Researcher: The target is the probable GTP-binding protein EngB from Gammaproteobacteria. The site is a patch of loops and neighbouring helices that includes its acidic C-terminal tail, and the binder is a nanobody.

Target sequence: MNNRYQQASFAFSANREDQLAADARIEIAFAGRSNAGKSSALNTLTNQKALARVSRTPGRTQLINYFALPEAGCYLVDLPGYGYAEVPEQMRAHWQALLGRYLLTRAVLRGIVLLMDIRHPMKDLDIRMLECCAERQLPAHILLTKADKLSRGAAGKQLQAVRGELANWHAPFSVQMFSSLKKEGLPALVAQLDQWMAGDDDAC

Starting nanobody: QVQLQESGGGLVQAGGSLRLSCAASGNTSRIYAMGWYRQAPGKEREFVAAINRYGAAEYADSVKGRFTISRDNAKNTVYLQMNSLKPEDTAVYYCASRSRKYWGQGTQVTVSS

Co-folded model of the target and the binder:
Amino acid sequence: MNNRYQQASFAFSANREDQLAADARIEIAFAGRSNAGKSSALNTLTNQKALARVSRTPGRTQLINYFALPEAGCYLVDLPGYGYAEVPEQMRAHWQALLGRYLLTRAVLRGIVLLMDIRHPMKDLDIRMLECCAERQLPAHILLTKADKLSRGAAGKQLQAVRGELANWHAPFSVQMFSSLKKEGLPALVAQLDQWMAGDDDAC
Amino acid sequence: QVQLQESGGGLVQAGGSLRLSCAASGNTSRIYAMGWYRQAPGKEREFVAAINRYGAAEYADSVKGRFTISRDNAKNTVYLQMNSLKPEDTAVYYCASRSRKYWGQGTQVTVSS
């Protein structure tokens, strides 16, 4: 079974709001702390090592990277990893402001896939991202990554704990486990993305 | 299945204000985001503003701070409040879905000196 995400290709990078895709009809964003496994998850989703390599290129890890889907105007948007300390304070402040405005104002944004390491979920910066999403009732789908690093019992406990915490948010948030190594959780992720891509005349 | 109808255009002096309306009818649940585009004589149609069903709104740089897009869910209507109008804002303004599948017929806005 082929899916549209396997045909994703790098389109361009953005550093400012005026550089976002002018032709966009749909954007789905990927975000997470540095080292939460975002590049591996994108590579697994797209089955394309070149996309993961673009996300890890020096200078591009600090940009918004646009990956075009085969349908015109439909994009996966790879947001900079947060919590990365290698940049000057002024640049970090710039990125925090840009990401906040993106989440609060981007009219074509359908949802955000938020990656968290299952061993350390719901850290302060993750919660701040979810607060931005909740303000506009923007859907967020949490991937608890690196599930292969825990026993099934421990992974299940973490999933239940995160679900319990999310129930208090009163926002369209969901969570699943995900393992890039074992490709576990990929069908559920694809189903969520397809749901955000479908259902109206702006759809892909 | 969706029809878009603009209103509120007209002639206004520079510095003045106008409010455009776009009423949507038909199967409006199929529209995630609606917006405004404009086309001045001899120029290509350009994006002005868009708003989605959750209220997230974005603007072209040329109108930020002067134009405000809003929506009334009960009336299936999107509004464009245009303040501090300039002669370069003169154009035909089109309401459209963000997919550009549905377009209104356009309403003329003329800003005189």
């Amino acid at each position: 079974m082929n899916n549209r995400y396997q045909q994703a290709s790098f389109a361009f990078s953005a550093n400012r709001e005026d550089q976002l895709a002018a032709d966009a009809r749909i954007e789905i964003a990927f975000a997470g702390r540095s080292n939460a496994g975002k590049s591996s998850a994108l590579n697994t989703l797209t089955n394309q090592k070149a996309l993961a390599r673009v996300s890890r290129t020096p200078g591009r890890t600090q940009l918004i990277n646009y990956f075009a889907l085969p349908e015109a105007g439909c994009y996966l948007v790879d947001l900079p990893g947060y919590g990365y300390a290698e940049v000057p304070e002024q640049m970090r402040a710039h990125w925090q402001a840009l990401l906040g405005r993106y989440l609060l104002t981007r009219a074509v944004l359908r949802g955000i896939v938020l990656l968290m390491d299952i061993r350390h979920p719901m850290k302060d910066l993750d919660i701040r991202m979810l607060e931005c999403c909740a303000e506009r009732q923007l859907p967020a789908h949490i991937l608890l990554t690196k599930a292969d690093k825990l026993s099934r019992g421990a992974a299940g406990k973490q999933l239940q704990a995160v679900r319990g915490e999310l129930a208090n948010w009163h926002a369209p948030f969901s969570v699943q486990m995900f393992s890039s190594l074992k490709k576990e959780g990929l069908p559920a992720l694809v189903a969520q993305l397809d749901q955000w891509m479908a259902g109206d005349d702006d759809a892909c | 299945q969706v029809q878009l109808q603009e209103s509120g255009g007209g002639l206004v002096q520079a510095g003045g204000s106008l409010r455009l309306s776009c009423a949507a009818s038909g199967n409006t649940s199929r529209i995630y985001a609606m917006g405004w585009y404009r086309q001045a004589p001899g120029k290509e149609r350009e994006f002005v503003a868009a708003i989605n069903r959750y209220g997230a709104a974005e603007y072209a740089d040329s109108v930020k701070g002067r134009f405000t897009i809003s929506r009334d869910n009960a009336k299936n209507t999107v509004y464009l409040q245009m303040n501090s109008l300039k002669p370069e804002d003169t154009a035909v303004y089109y309401c459209a879905s963000r997919s550009r599948k549905y377009w209104g017929q356009g309403t003329q806005v003329t800003v005189s000196s």

Modeller: Every structure and outcome here is computed, and none has been confirmed by experiment. Numbering runs sequentially along each chain, without an antibody scheme. Substitutions are always in the nanobody, and each round starts from the parent sequence, the best design so far.

Researcher: The first round combines T28I in CDR1 with A56N and A57T in CDR2. T28 has no steady partner, A56 rests against target T105, and A57 only grazes it. What happens?

Modeller: The variant is predicted to bind far more weakly. It has no reliable pose, so the contacts cannot tell us which substitution is responsible.

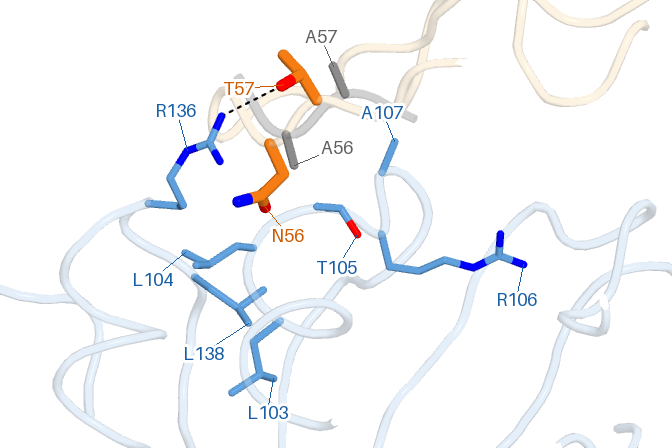
A56N and A57T near target T105 and R106, with old side chains gray, new ones orange and target residues blue. Throughout, dashed lines are the polar contacts of just the one model drawn; only those that persist from model to model count as bonds in the text.

Researcher: What about N52D with A56Y? In CDR2, N52 lies against target A107 and hydrogen-bonds to its backbone, while A56 meets target T105.

Modeller: A large predicted loss, with no dependable placement. Aspartate lacks asparagine's hydrogen-bond donor and tyrosine needs much more room than alanine, so either could contribute.

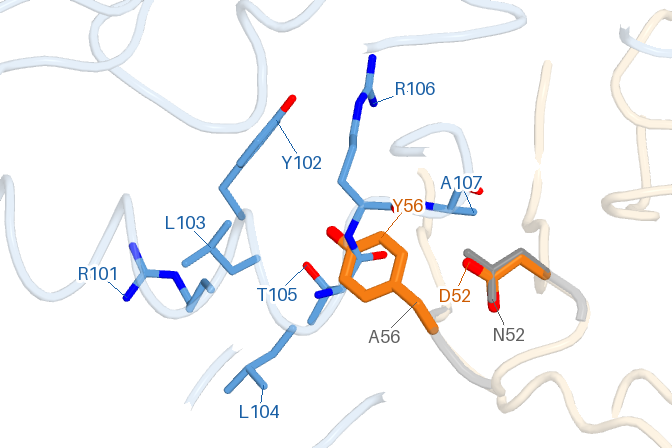
N52D and A56Y overlaid on the parent pose, near target T105 and A107.

Researcher: And N52Q with Y54F? N52 holds the backbone of target A107, and Y54 leans on target Q137 and P139.

Modeller: This pair is predicted to bind much worse, and its pose is uncertain. Glutamine keeps the amide but may carry it too far out, though the missing tyrosine hydroxyl could also matter.

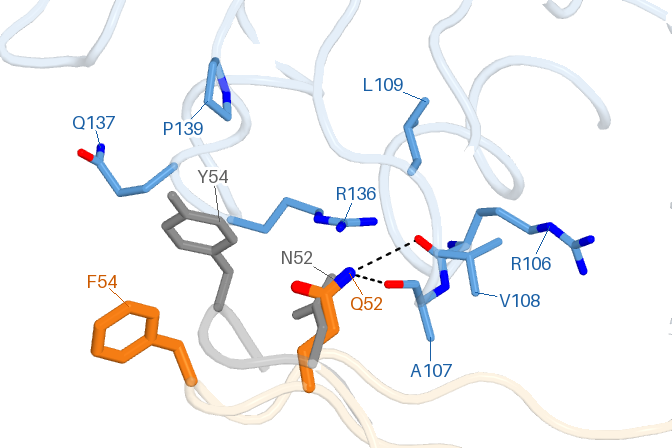
N52Q and Y54F with target A107, Q137 and P139.

Researcher: Next come R30P, Y32W and A56S. In CDR1, R30 touches target D200 and makes a salt bridge and a backbone hydrogen bond with target D201. Y32 bonds to the backbone of target L109 and contacts target R110 and D202. A56 sits on target T105.

Modeller: Together they are predicted to destabilize the complex greatly, leaving no trustworthy pose. Proline may distort the loop, or tryptophan may not fit, but the effects cannot be separated.

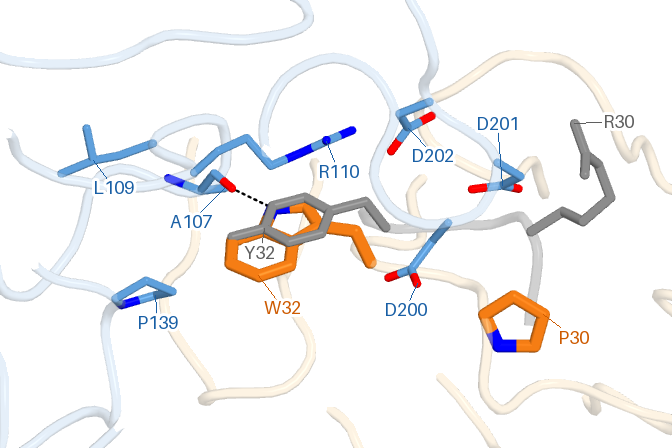
R30P and Y32W near target L109, R110 and D200 to D202.

Researcher: How does R30A fare with S99D? R30 pairs with target D201, while S99, in CDR3, touches target R25 and hydrogen-bonds to target D202.

Modeller: It is predicted to bind far more weakly. No clear pose emerges, but removing a positive charge and adding a negative one plausibly works against binding an acidic tail.

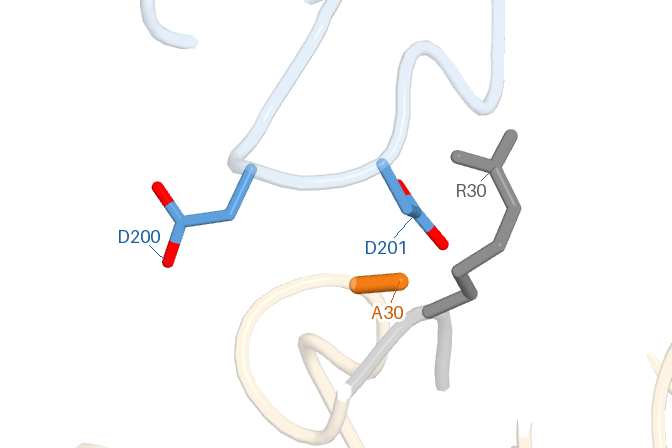
R30A beside target D200 and D201.

Researcher: What does E58D do alone? E58, in CDR2, forms a salt bridge with target R106 and touches target A107.

Modeller: That variant is predicted to bind worse, and its placement is unresolved. The charge is unchanged, so glutamate's extra reach probably matters.

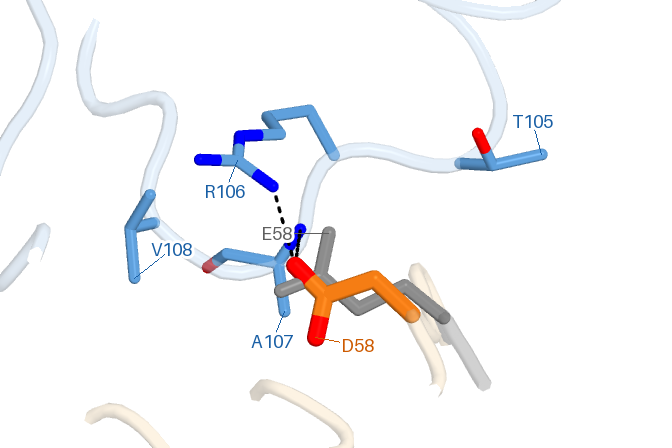
E58D near target R106 and A107.

Researcher: And S99P? The serine hydrogen-bonds to target D202 through both its backbone and its side chain.

Modeller: The predicted loss is large, with no reliable structure to inspect. Proline has neither a backbone NH nor a hydroxyl, so it probably cannot hold that carboxylate.

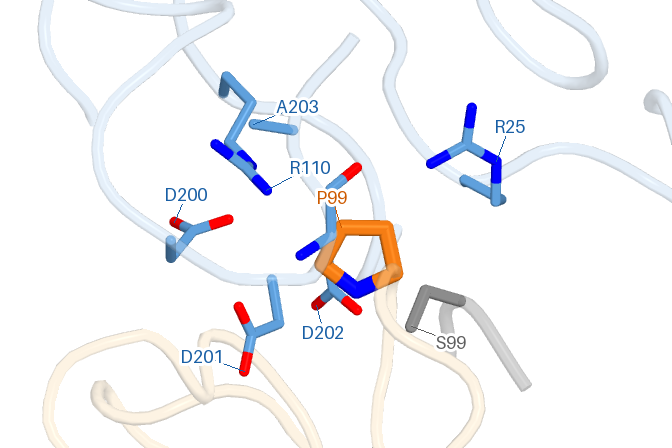
S99P overlaid on the parent pose, near target R25 and D202.

Researcher: Suppose N52M alone replaces the asparagine that bonds to target A107.

Modeller: The nanobody is predicted to bind much worse and finds no convincing pose. Methionine is flexible, but it has no amide, which suggests the bond to the target backbone is important.

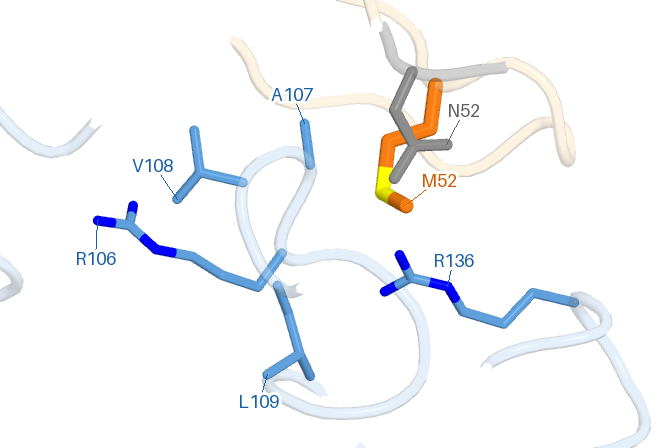
N52M beside target A107, V108 and L109.

Researcher: What about N52L, closer to asparagine in size, at that same contact with target A107?

Modeller: Again a large predicted loss without a settled pose. Every replacement tried here, alone or in company, fits the idea that the position needs both asparagine's length and its donor group.

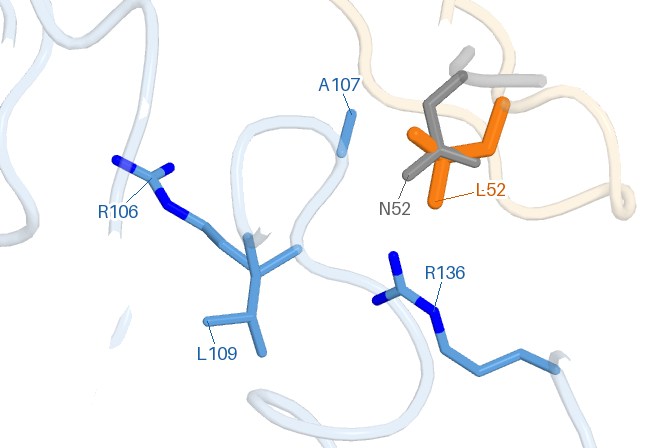
N52L beside target R106, A107 and L109.

Researcher: Now Y32F, Y54N and R100G. Y32 bonds to the backbone of target L109, Y54 lies against target Q137 and P139, and R100, in CDR3, just brushes target A22.

Modeller: This variant is predicted to bind more tightly, and it replaces the starting design as the parent sequence. F32 loses the bond to target L109 but touches target V108 and keeps target R110 and D202. N54 only skims target R136 and Q137, and G100 has no steady partner. These contacts do not explain the gain, and no single substitution can take the credit.

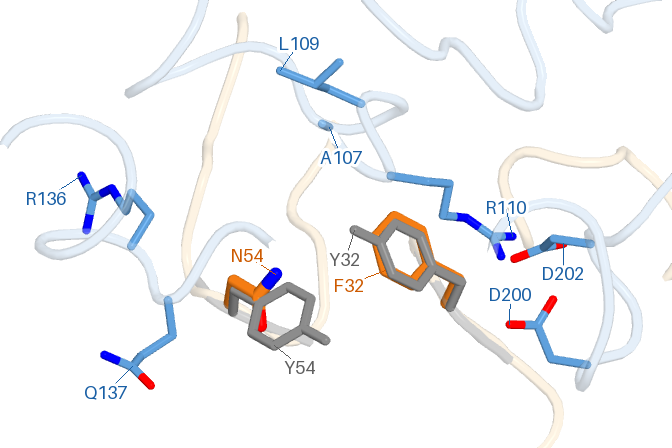
Y32F and Y54N with target L109, R110, R136 and Q137.

Researcher: On that parent, what do A56P, E58D and S97R do? A56 touches target T105. E58 pairs with target R106 and now bonds to the backbone of target A107. S97, in CDR3, lightly contacts target D202.

Modeller: They are predicted to destabilize the complex severely, and the pose is unclear. E58D was already unfavorable alone, and a rigid proline or bulky arginine may add to the cost.

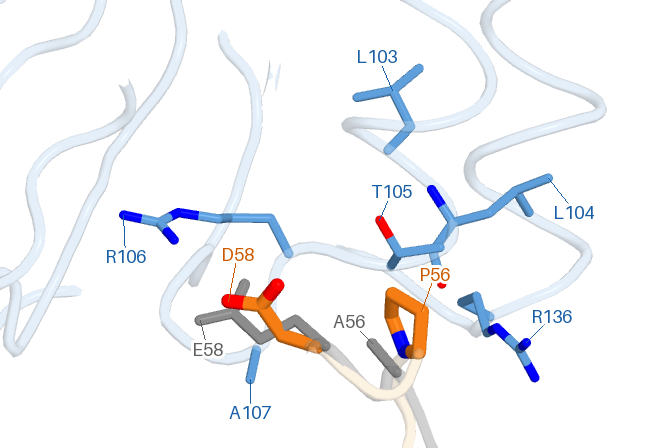
A56P and E58D overlaid on the parent pose, near target T105, R106 and A107.

Researcher: And A56H by itself, where alanine meets target T105?

Modeller: It is predicted to bind far more weakly, with no credible placement. Space there may be tight. The earlier losses involving this position agree, although they included other substitutions.

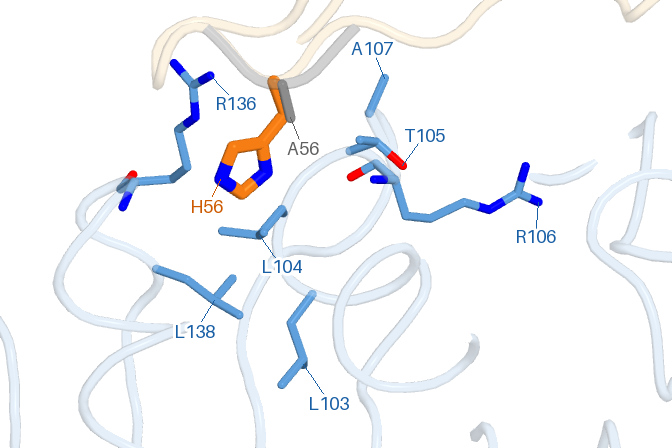
A56H near target L104, T105 and R136.

Researcher: What about T28I alone? The threonine has no lasting contact with the target.

Modeller: A predicted gain, so I28 joins the parent sequence. It has no lasting contact either. Elsewhere, binder F32 gains contact with target L109, while binder E58 and S99 each lose a hydrogen bond and binder K101 no longer rests on target D201. That does not explain the gain, though an indirect effect on CDR1 shape is possible. In hindsight, the first round's loss probably came from A56N, A57T or both.

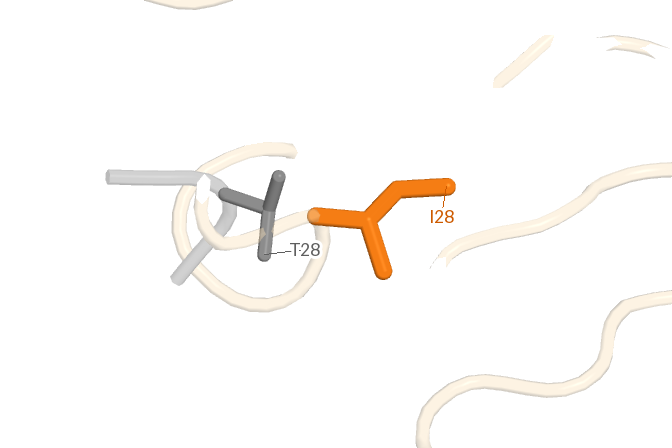
T28I, with no target residue close enough to be drawn.

Researcher: Next is R30F. The arginine has a salt bridge and a backbone-to-backbone hydrogen bond with target D201.

Modeller: The variant is predicted to bind much worse, and no firm pose results. An aromatic ring offers no positive charge to the acidic tail, a shortcoming it shares with the proline and alanine tried here and a possible reason for the loss.

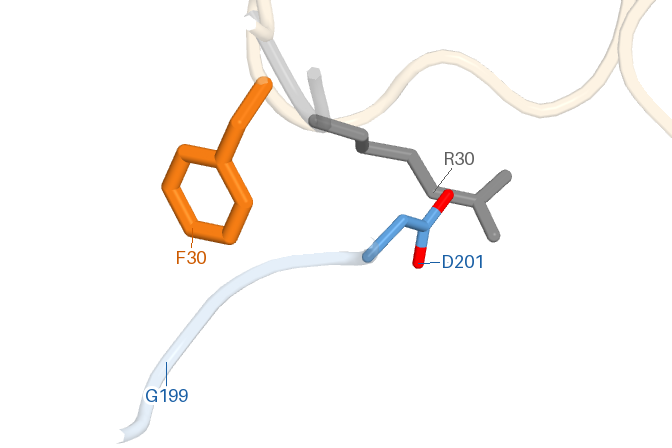
R30F overlaid on the parent pose, beside target G199 and D201.

Researcher: How about F32Y with A33V? F32 nestles against target V108, L109, R110 and D202, while A33 contributes only a backbone hydrogen bond to target D202.

Modeller: The pair is predicted to stabilize the complex, and both are carried forward. Y32 regains its bond to the backbone of target L109. V33 keeps its backbone bond and adds contact with target A107 and V108, and binder E58 recovers its bond to target A107, though binder S99 leaves target R25. Valine plausibly fills a small nonpolar space, but the restored hydroxyl may contribute too.

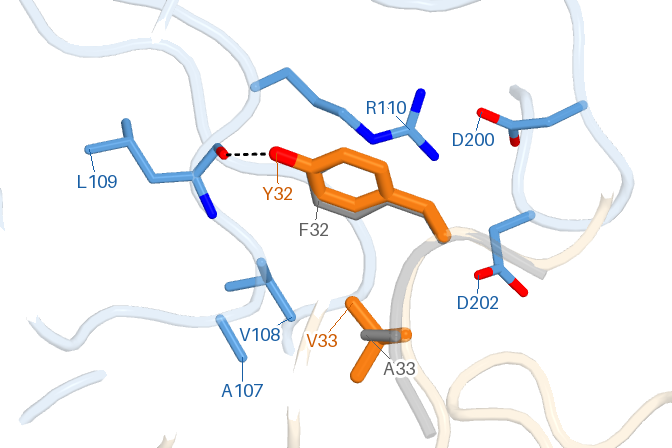
F32Y and A33V with target A107, V108, L109 and D202.

Researcher: What does Y32T do? That tyrosine spans target L109, R110 and D202.

Modeller: It brings a large predicted loss. T32 still touches target R110 and bonds to target D200, but the bonds to target L109 and D202 disappear, as does the salt bridge from binder R53 to target D200. Threonine seems too short to span the loop and tail as tyrosine does.

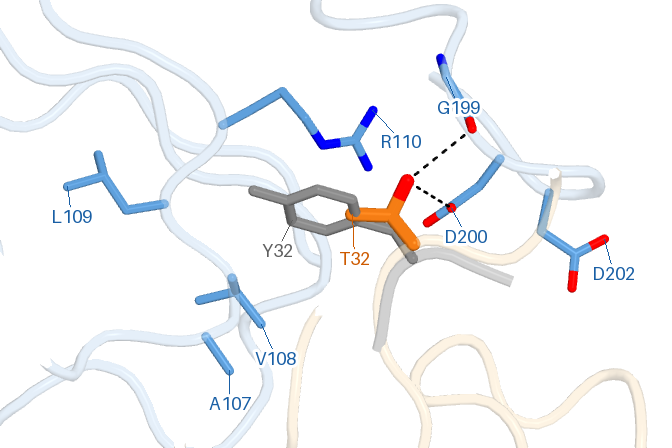
Y32T near target L109, R110, D200 and D202.

Researcher: And S97L, where the serine only grazes target D202?

Modeller: It is predicted to bind far more weakly. L97 reaches target D201, but binder Y102 loses its hydrogen bond to that residue. Target D202 also loses its bond to the backbone of binder Y32 and its close fit with binder S99. The added bulk probably displaces the tail.

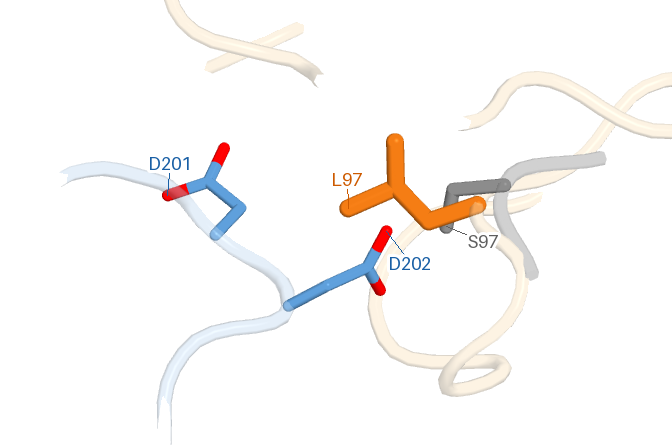
S97L beside target D201 and D202.

Researcher: What about V33Y with R98Y? V33 fits against target A107 and V108. R98, in CDR3, bonds to the backbones of target A22 and A24 and touches target V108, though it lies near the like charge of target R106.

Modeller: The combination is predicted to bind much worse, with no dependable pose. Tyrosine may overfill valine's space, or losing arginine's hydrogen bonds may outweigh any relief from repulsion.

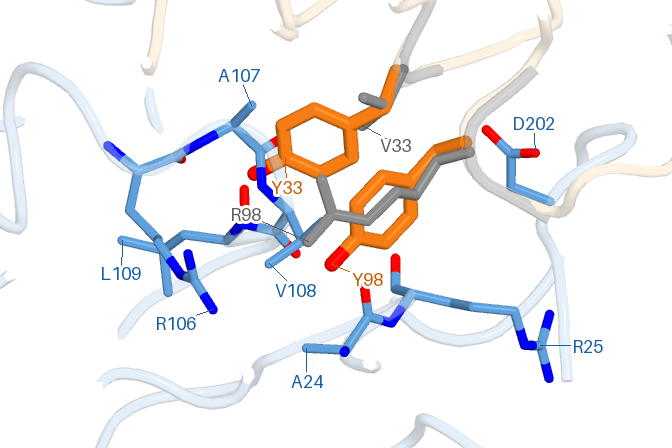
V33Y and R98Y overlaid on the parent pose, near target A24, R106, A107 and V108.

Researcher: Which design is best overall?

Modeller: The one carrying T28I, A33V, Y54N and R100G, with position 32 back at tyrosine. It is predicted to bind far more tightly than the start, with a confidently modelled interface in which binder N54 bonds to the backbone of target R136.

Its sequence: QVQLQESGGGLVQAGGSLRLSCAASGNISRIYVMGWYRQAPGKEREFVAAINRNGAAEYADSVKGRFTISRDNAKNTVYLQMNSLKPEDTAVYYCASRSGKYWGQGTQVTVSS

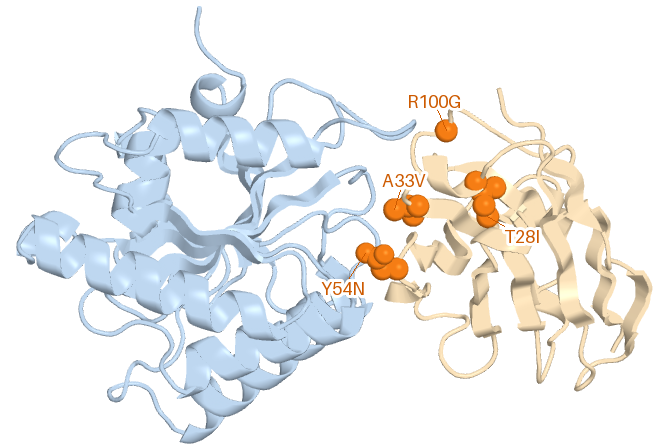
The whole final complex, with the target pale blue, the binder pale orange and side chains that differ from the start as orange spheres.

Researcher: So what does this target want from a binder?

Modeller: The predictions favor holding both the target's R106 to R110 loop and its D200 to D202 tail. Against the loop, they favor precisely sized polar side chains at binder N52 and E58. Between loop and tail, they favor tyrosine or phenylalanine at binder position 32, with tyrosine beside V33 in the best design. Along the tail, they favor keeping positive charge and hydrogen-bond donors, notably binder R30 and S99. Binder R53, R98 and Y102 also supply contacts, though none was changed alone.

They disfavor bulk at binder positions 56 and 97, any tested replacement of binder N52, a shorter side chain at binder E58, and proline where the binder backbone bonds to the tail. A new contact is a poor trade when it disturbs the hydrogen bonds already holding that tail.